# A minibinder against transcription-repair coupling factor

The starting design was an 85-residue minibinder that laid its second and third helices and its C-terminal tail against the target, a sequence from a Verrucomicrobiota transcription-repair coupling factor.

Target sequence: MLVHTVYFYLKPEISESEKAQFVKQVKTLEKIETVRSFYVGTPAATPDRPVIRKDYSVALTVVLDDLEGHDIYQVHQIHKDFIANNNHLWAEVVIYDAN

Starting binder sequence: QSNLTPREEFDKFKRFHAEIMRLAETASSREHERLFRILAAAEDEAVRNIRERVRRDPGLAAEADRLMKRANDLMGEFLMKFLHV

All structures, and the effects of all edits, were computed rather than measured.

On binder helix 2, Glu33, Phe36 and Arg37 lay along the target's Trp90 and the strand running from there to Ile95, while Asp44 paired with target Lys11. On helix 3, Asn72, Leu79 and Met80 met the target helix bearing Ile83, Ala84 and Asn87. In the tail, His84 touched target Gln74, and Val85 nestled against target Phe8, Trp90 and Val93. Each candidate was made from the best design so far, called the template.

## Helix 2 and the target strand

The first candidate changed binder Ala46 to Phe, and in the prediction it looked like an improvement. Neither side chain at this helix 2 position kept a steady contact with the target, so the interface did not explain the gain. The larger ring may have improved packing within the binder. Phe46 entered the template.

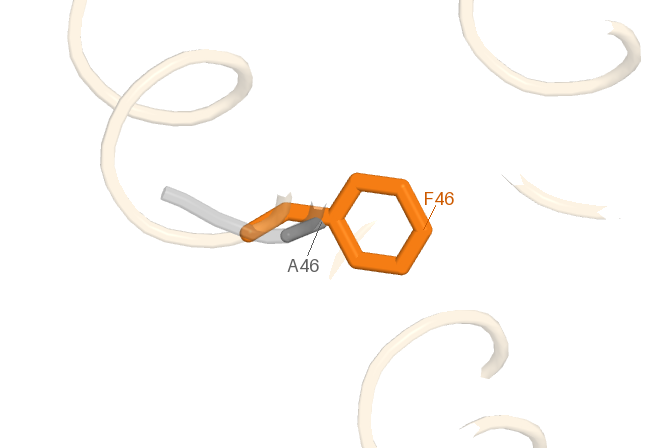
Binder Ala46 to Phe, with the old side chain gray and the new one orange; target residues, blue in other close-ups, were too distant to draw. Dashes in these pictures mark polar contacts in a single prediction; a bond that most other predictions lack is treated as absent in the text.

Arg37 to Ser, Glu43 to Ile, His84 to Leu and Val85 to Thr came together, and for predicted binding the set was severely detrimental. In the template, Arg37 had rested on target Glu92, Glu43 had formed a salt bridge with target Lys11, and the two tail residues had touched target His4, Phe8, Gln74 and Trp90. The candidate could not be placed reliably on the target. Removing charges and putting a hydroxyl among aromatic rings were both plausible costs, but no single edit could be blamed.

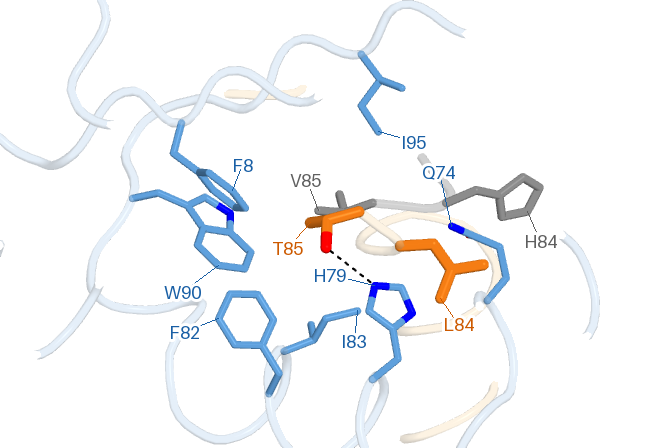
Binder Val85 to Thr and His84 to Leu, near target residues including Phe8, Gln74 and Trp90.

The Phe36 to Met variant, modelled with the target, was seemingly a weaker binder. The phenyl ring had lain against target Trp90 and Glu92. Methionine reached both, plus Ala91 and Val93, but binder Glu33 lost its hydrogen bond to the backbone of target Ile95. A flexible chain could touch more residues and yet, perhaps, brace the helix less well than a rigid ring.

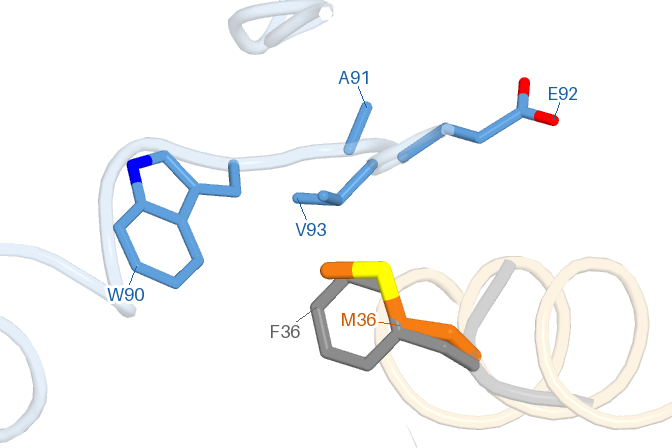
Binder Phe36 to Met, beside target Trp90, Ala91, Glu92 and Val93.

For Phe36 to Ile, the computed verdict was a probable large impairment. Isoleucine held no steady contact where the ring had met target Trp90 and Glu92, and binder Glu33 and Arg37 lost contacts with the target strand. The short, beta-branched side chain probably could not span the gap.

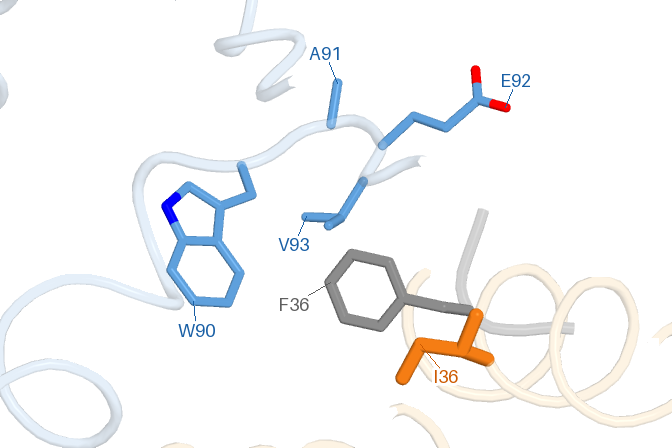
Binder Phe36 to Ile, with target Trp90 through Val93.

As a result of Glu33 to Leu, Phe36 to Leu and Leu83 to Phe, predicted affinity fell. The binder shifted on the target: position 33 moved from target Val94 and Ile95 to Trp90, position 36 from Trp90 and Glu92 to Ile83, and position 83 from Ile95 to Trp90. A new salt bridge between binder Arg30 and target Glu92 apparently did not compensate, and the edits' separate effects remained unknown.

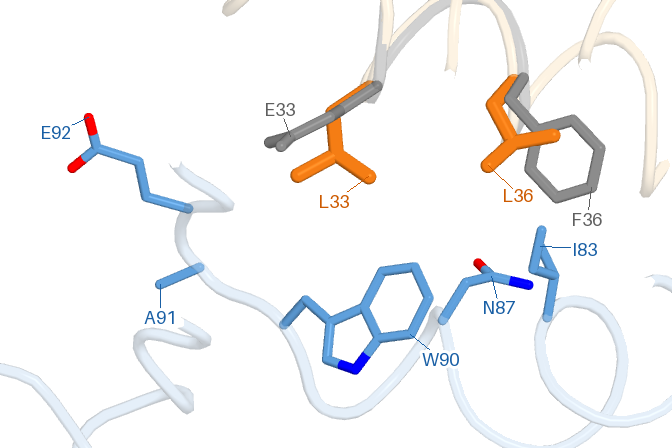
Binder Phe36 to Leu and Glu33 to Leu, with the old binder laid onto the new pose near target Ile83, Asn87 and Trp90.

## Contact faces and supporting positions of both helices

The Leu79 to Phe mutant looked, in the prediction, like a long step backward. From helix 3, leucine had fitted among target Ile83, Asn87 and Trp90, whereas phenylalanine yielded no trustworthy arrangement of the complex. Both are hydrophobic, which suggested that the ring's size or shape was the difficulty.

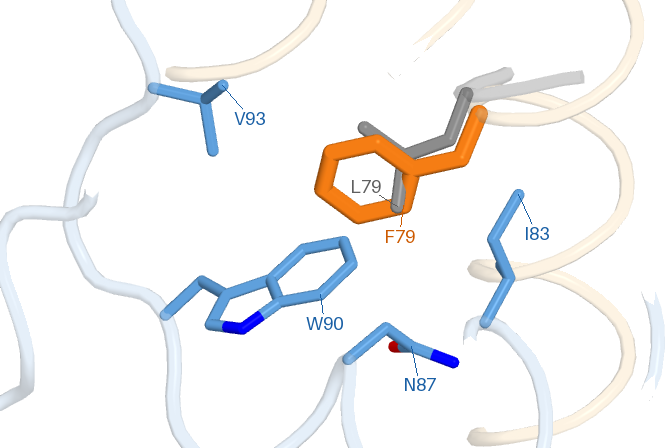
Binder Leu79 to Phe, among target Ile83, Asn87, Trp90 and Val93.

For predicted binding, Ile50 to Val was about neutral. This helix 2 position had no lasting contact with the target before or after, and the binder seemed to tolerate one carbon fewer there. The template stayed as it was.

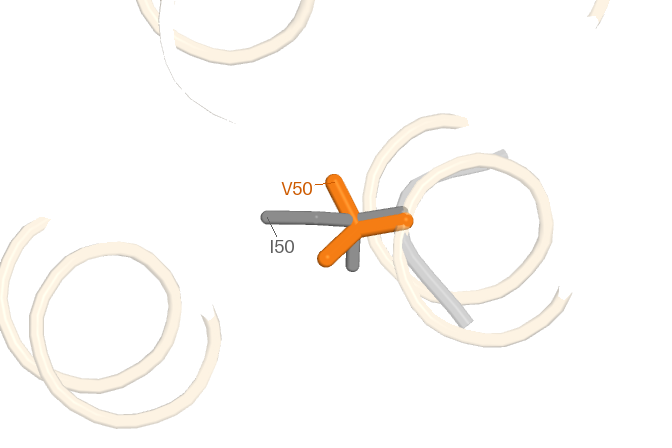
Binder Ile50 to Val, with no target residue near enough to draw.

The variant combining Glu33 to Asp, Arg37 to Phe and Leu83 to Asn was, as modelled, seemingly a far weaker binder. The original residues had all touched the target strand, at Glu92, Val94 and Ile95, and without them the binder's placement became uncertain. A shorter reach at 33, a lost positive charge at 37 or a polar group at 83 could each have contributed.

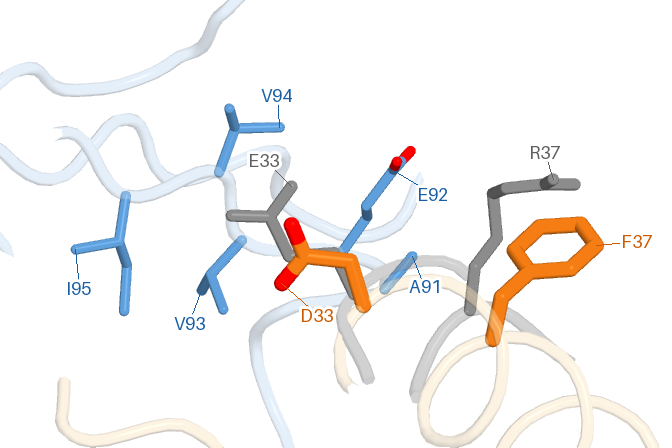
Binder Arg37 to Phe and Glu33 to Asp, along target Ala91 through Ile95.

Val54 to Ala was computed to be a probable severe impairment. Valine, on helix 2, had made no steady target contact, yet the candidate had no dependable position on the target. The contacts offered no explanation, though trimming the side chain may have disturbed this template's internal packing.

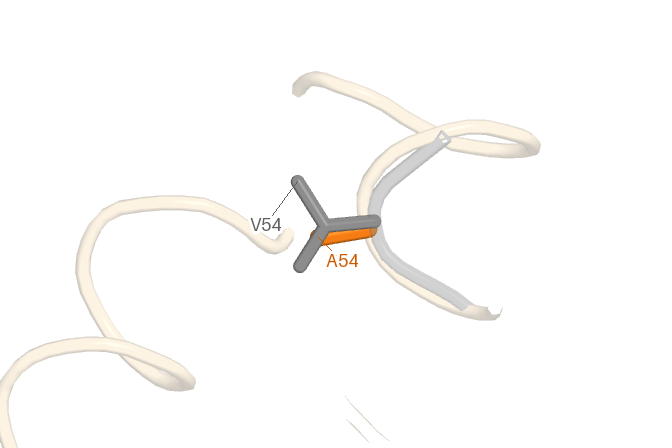
Binder Val54 to Ala, laid onto the earlier design's pose, with no target residue close enough to draw.

## Around target Lys11 and elsewhere on the helices

As a result of Ala40 to Arg, predicted affinity rose. Alanine had simply touched target Ala91 from helix 2. Arginine lay against target Lys11 and made hydrogen bonds to the Asn87 side chain and the backbones of Asn87 and Trp90. Its long chain and several donors suit exposed carbonyl oxygens. Those bonds apparently outweighed both the nearby positive charge of Lys11 and the contacts lost by binder Glu33, Asp44 and Leu83. Arg40 joined Phe46 in the template.

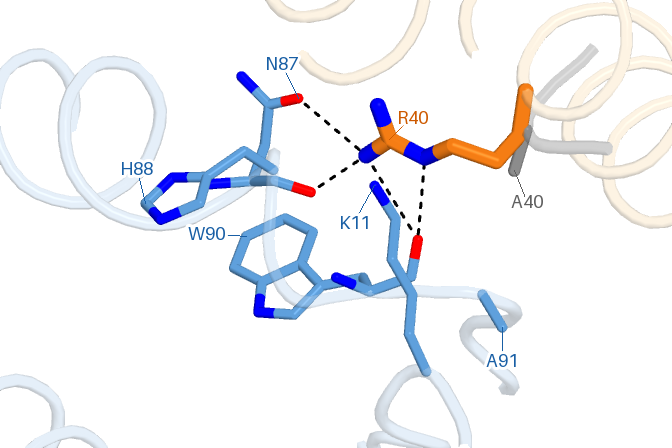
Binder Ala40 to Arg, with target Lys11, Asn87, His88, Trp90 and Ala91.

The mutant carrying His32 to Arg, Ile50 to Val, Val54 to Ala and Asp65 to Glu looked like a step forward in the prediction. None of these positions, three on helix 2 and one on helix 3, held a steady target contact before or after, so the gain went unexplained. All four edits were kept. Val54 to Ala had fared very poorly alone on an earlier template, which suggested that its effect depended on the surrounding sequence.

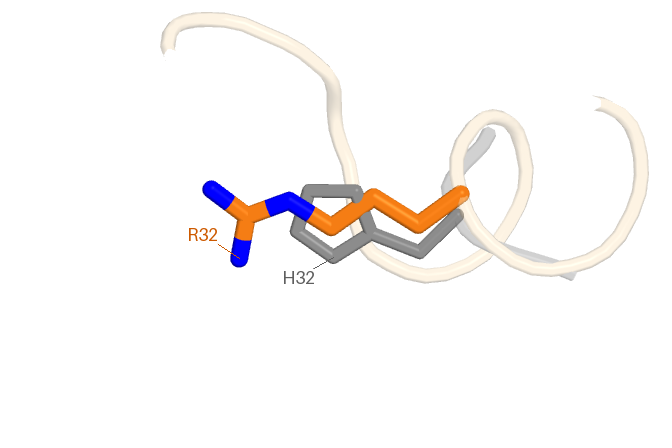
Binder His32 to Arg, with no target residue within drawing range.

## The tail, helix 3 and the surface around target Trp90

For predicted binding, the combination of Glu43 to Asp, Met80 to Asp and His84 to Asn was beneficial. Position 43 had no steady target contact in either design. Asp80 only grazed target Ile83, where methionine had packed, and Asn84 preserved the backbone hydrogen bond to target Gln74. Binder Asn72 lost its backbone bond to target Asn87. These contacts did not account for the improvement, but all three edits were carried forward.

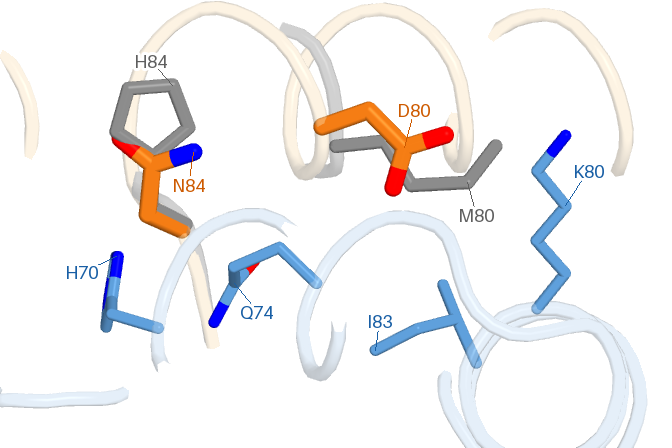
Binder His84 to Asn and Met80 to Asp, near target His70, Gln74, Lys80 and Ile83.

The Phe36 to Glu variant, modelled in the complex, seemed a much weaker binder. A hydrogen bond to target Trp90 replaced the ring's packing on Trp90 and Glu92, while binder Glu33, Arg40 and Val85 each lost a packing contact. A carboxylate is costly to remove from water, and the neighbouring target Glu92 may also have repelled it.

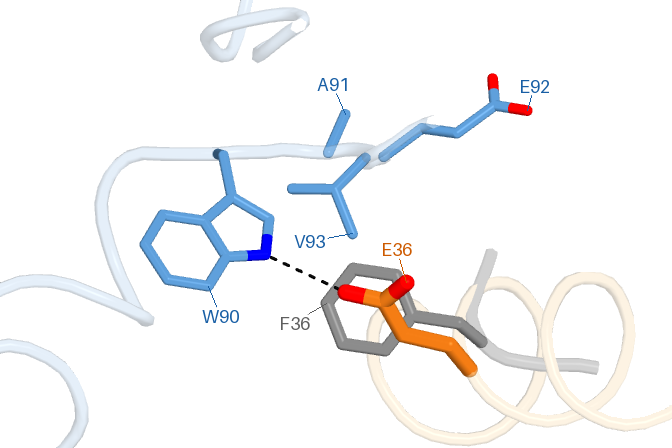
Binder Phe36 to Glu, facing target Trp90, Ala91, Glu92 and Val93.

For Asn72 to Gln, Asn84 to Pro and Val85 to Ile together, the prediction was a probable large impairment. Gln72 touched target His88 but lacked asparagine's side-chain hydrogen bonds to Ala84 and Asn87. Pro84 rested on target Gln74 without the earlier backbone bond. Ile85 gained partners, including target Val6 and Ile95, but left His4 and Phe8, and binder Arg37 lost its salt bridge to target Glu92. A stiffer, bulkier tail may have fitted less well, although no edit was isolated.

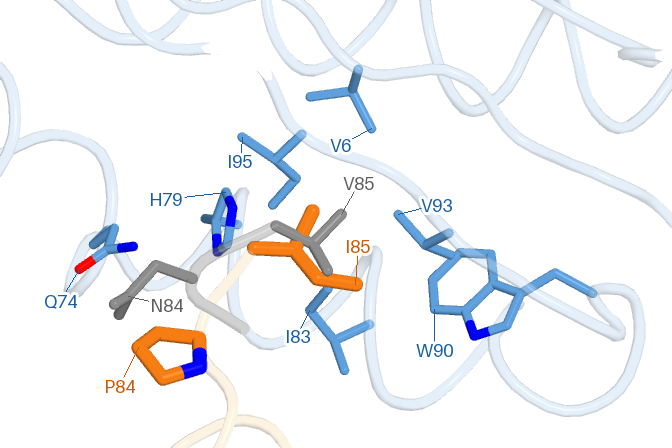
Binder Val85 to Ile and Asn84 to Pro, with target residues including Val6, Gln74, Trp90 and Ile95.

With Glu33 to Asp, Asn72 to Ile, Leu83 to Val and Asn84 to Ile, predicted affinity dropped sharply. Asp33 left target Val94 and only brushed Val93, while position 83 remained in marginal contact with the strand. Ile72 could not supply asparagine's side-chain hydrogen bonds. Ile84 lay on target His70 and Gln74, its backbone bond switching from Gln74 to His4. Binder Phe36 also came away from target Trp90, so the cost may have been spread across the interface.

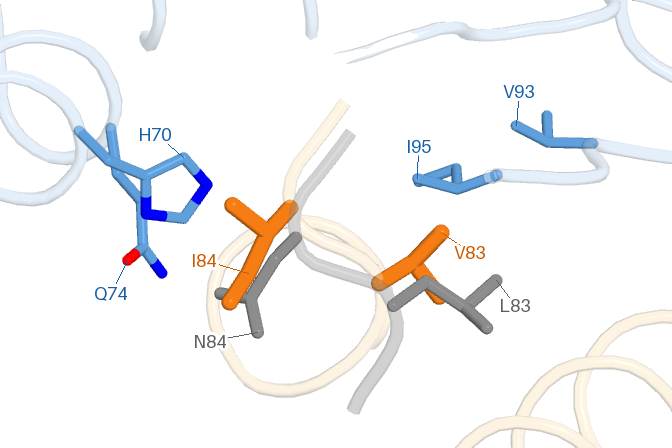
Binder Asn84 to Ile and Leu83 to Val, near target His70, Gln74, Val93 and Ile95.

On its own, Phe36 to Leu looked like a large step backward in the prediction. Leucine touched target Val93 instead of Trp90 and Glu92. Together with the methionine and isoleucine results, this suggested that hydrophobicity alone could not replace the flat aromatic ring.

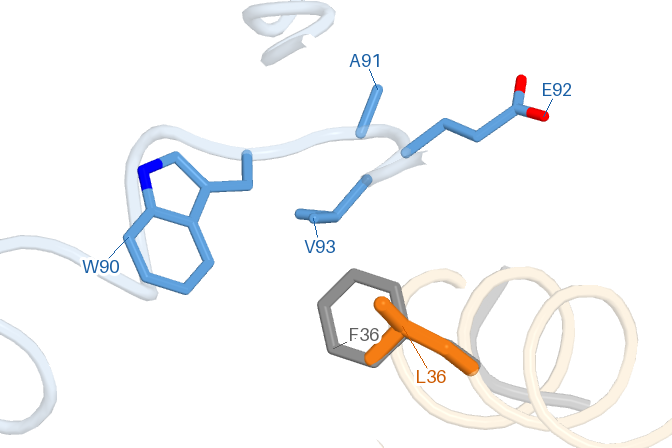
Binder Phe36 to Leu, alongside target Trp90 through Val93.

## The interface as a whole

The best design was the template that emerged from Glu43 to Asp, Met80 to Asp and His84 to Asn. It also carried Ala46 to Phe, Ala40 to Arg, His32 to Arg, Ile50 to Val, Val54 to Ala and Asp65 to Glu. Its predicted binding was far better than the starting design's, and its interface was modelled with confidence.

Final binder sequence: QSNLTPREEFDKFKRFHAEIMRLAETASSRERERLFRILRAADDEFVRNVRERARRDPGLAAEAERLMKRANDLMGEFLDKFLNV

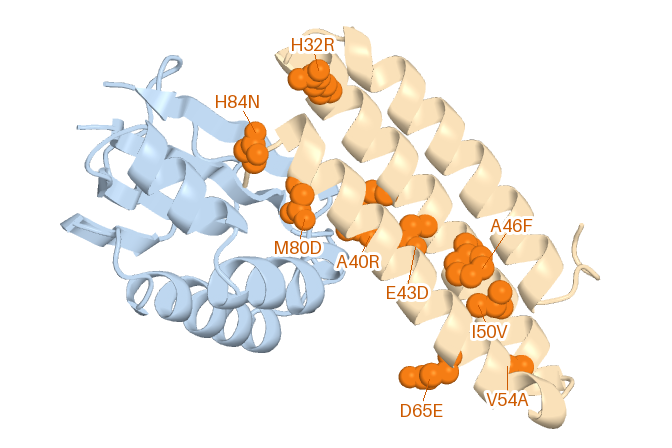
The final complex, with the target pale blue, the binder pale orange and side chains that differ from the start as orange spheres.

The predictions favored a binder that surrounded target Trp90 with well-fitted hydrophobic side chains: an aromatic Phe36, an aliphatic Leu79 and, on evidence from combined edits only, a compact Val85. Around them they favored polar partners, most clearly a long hydrogen-bond donor, Arg40, reaching target Asn87 and the Trp90 backbone. The best design also retained Glu33 against target Val94, Arg37 and Asp44 paired with target Glu92 and Lys11, an Asn72 amide bonded to the target helix, and tail backbone bonds to target Gln74 and His4.

The predictions disfavored aliphatic or acidic replacements at binder position 36, a phenyl ring at 79, and combinations that stripped the strand contacts or replaced Asn72 and reshaped the tail. Touching more of the target did not guarantee better predicted binding, and edits away from the interface had to be judged within the sequence that carried them.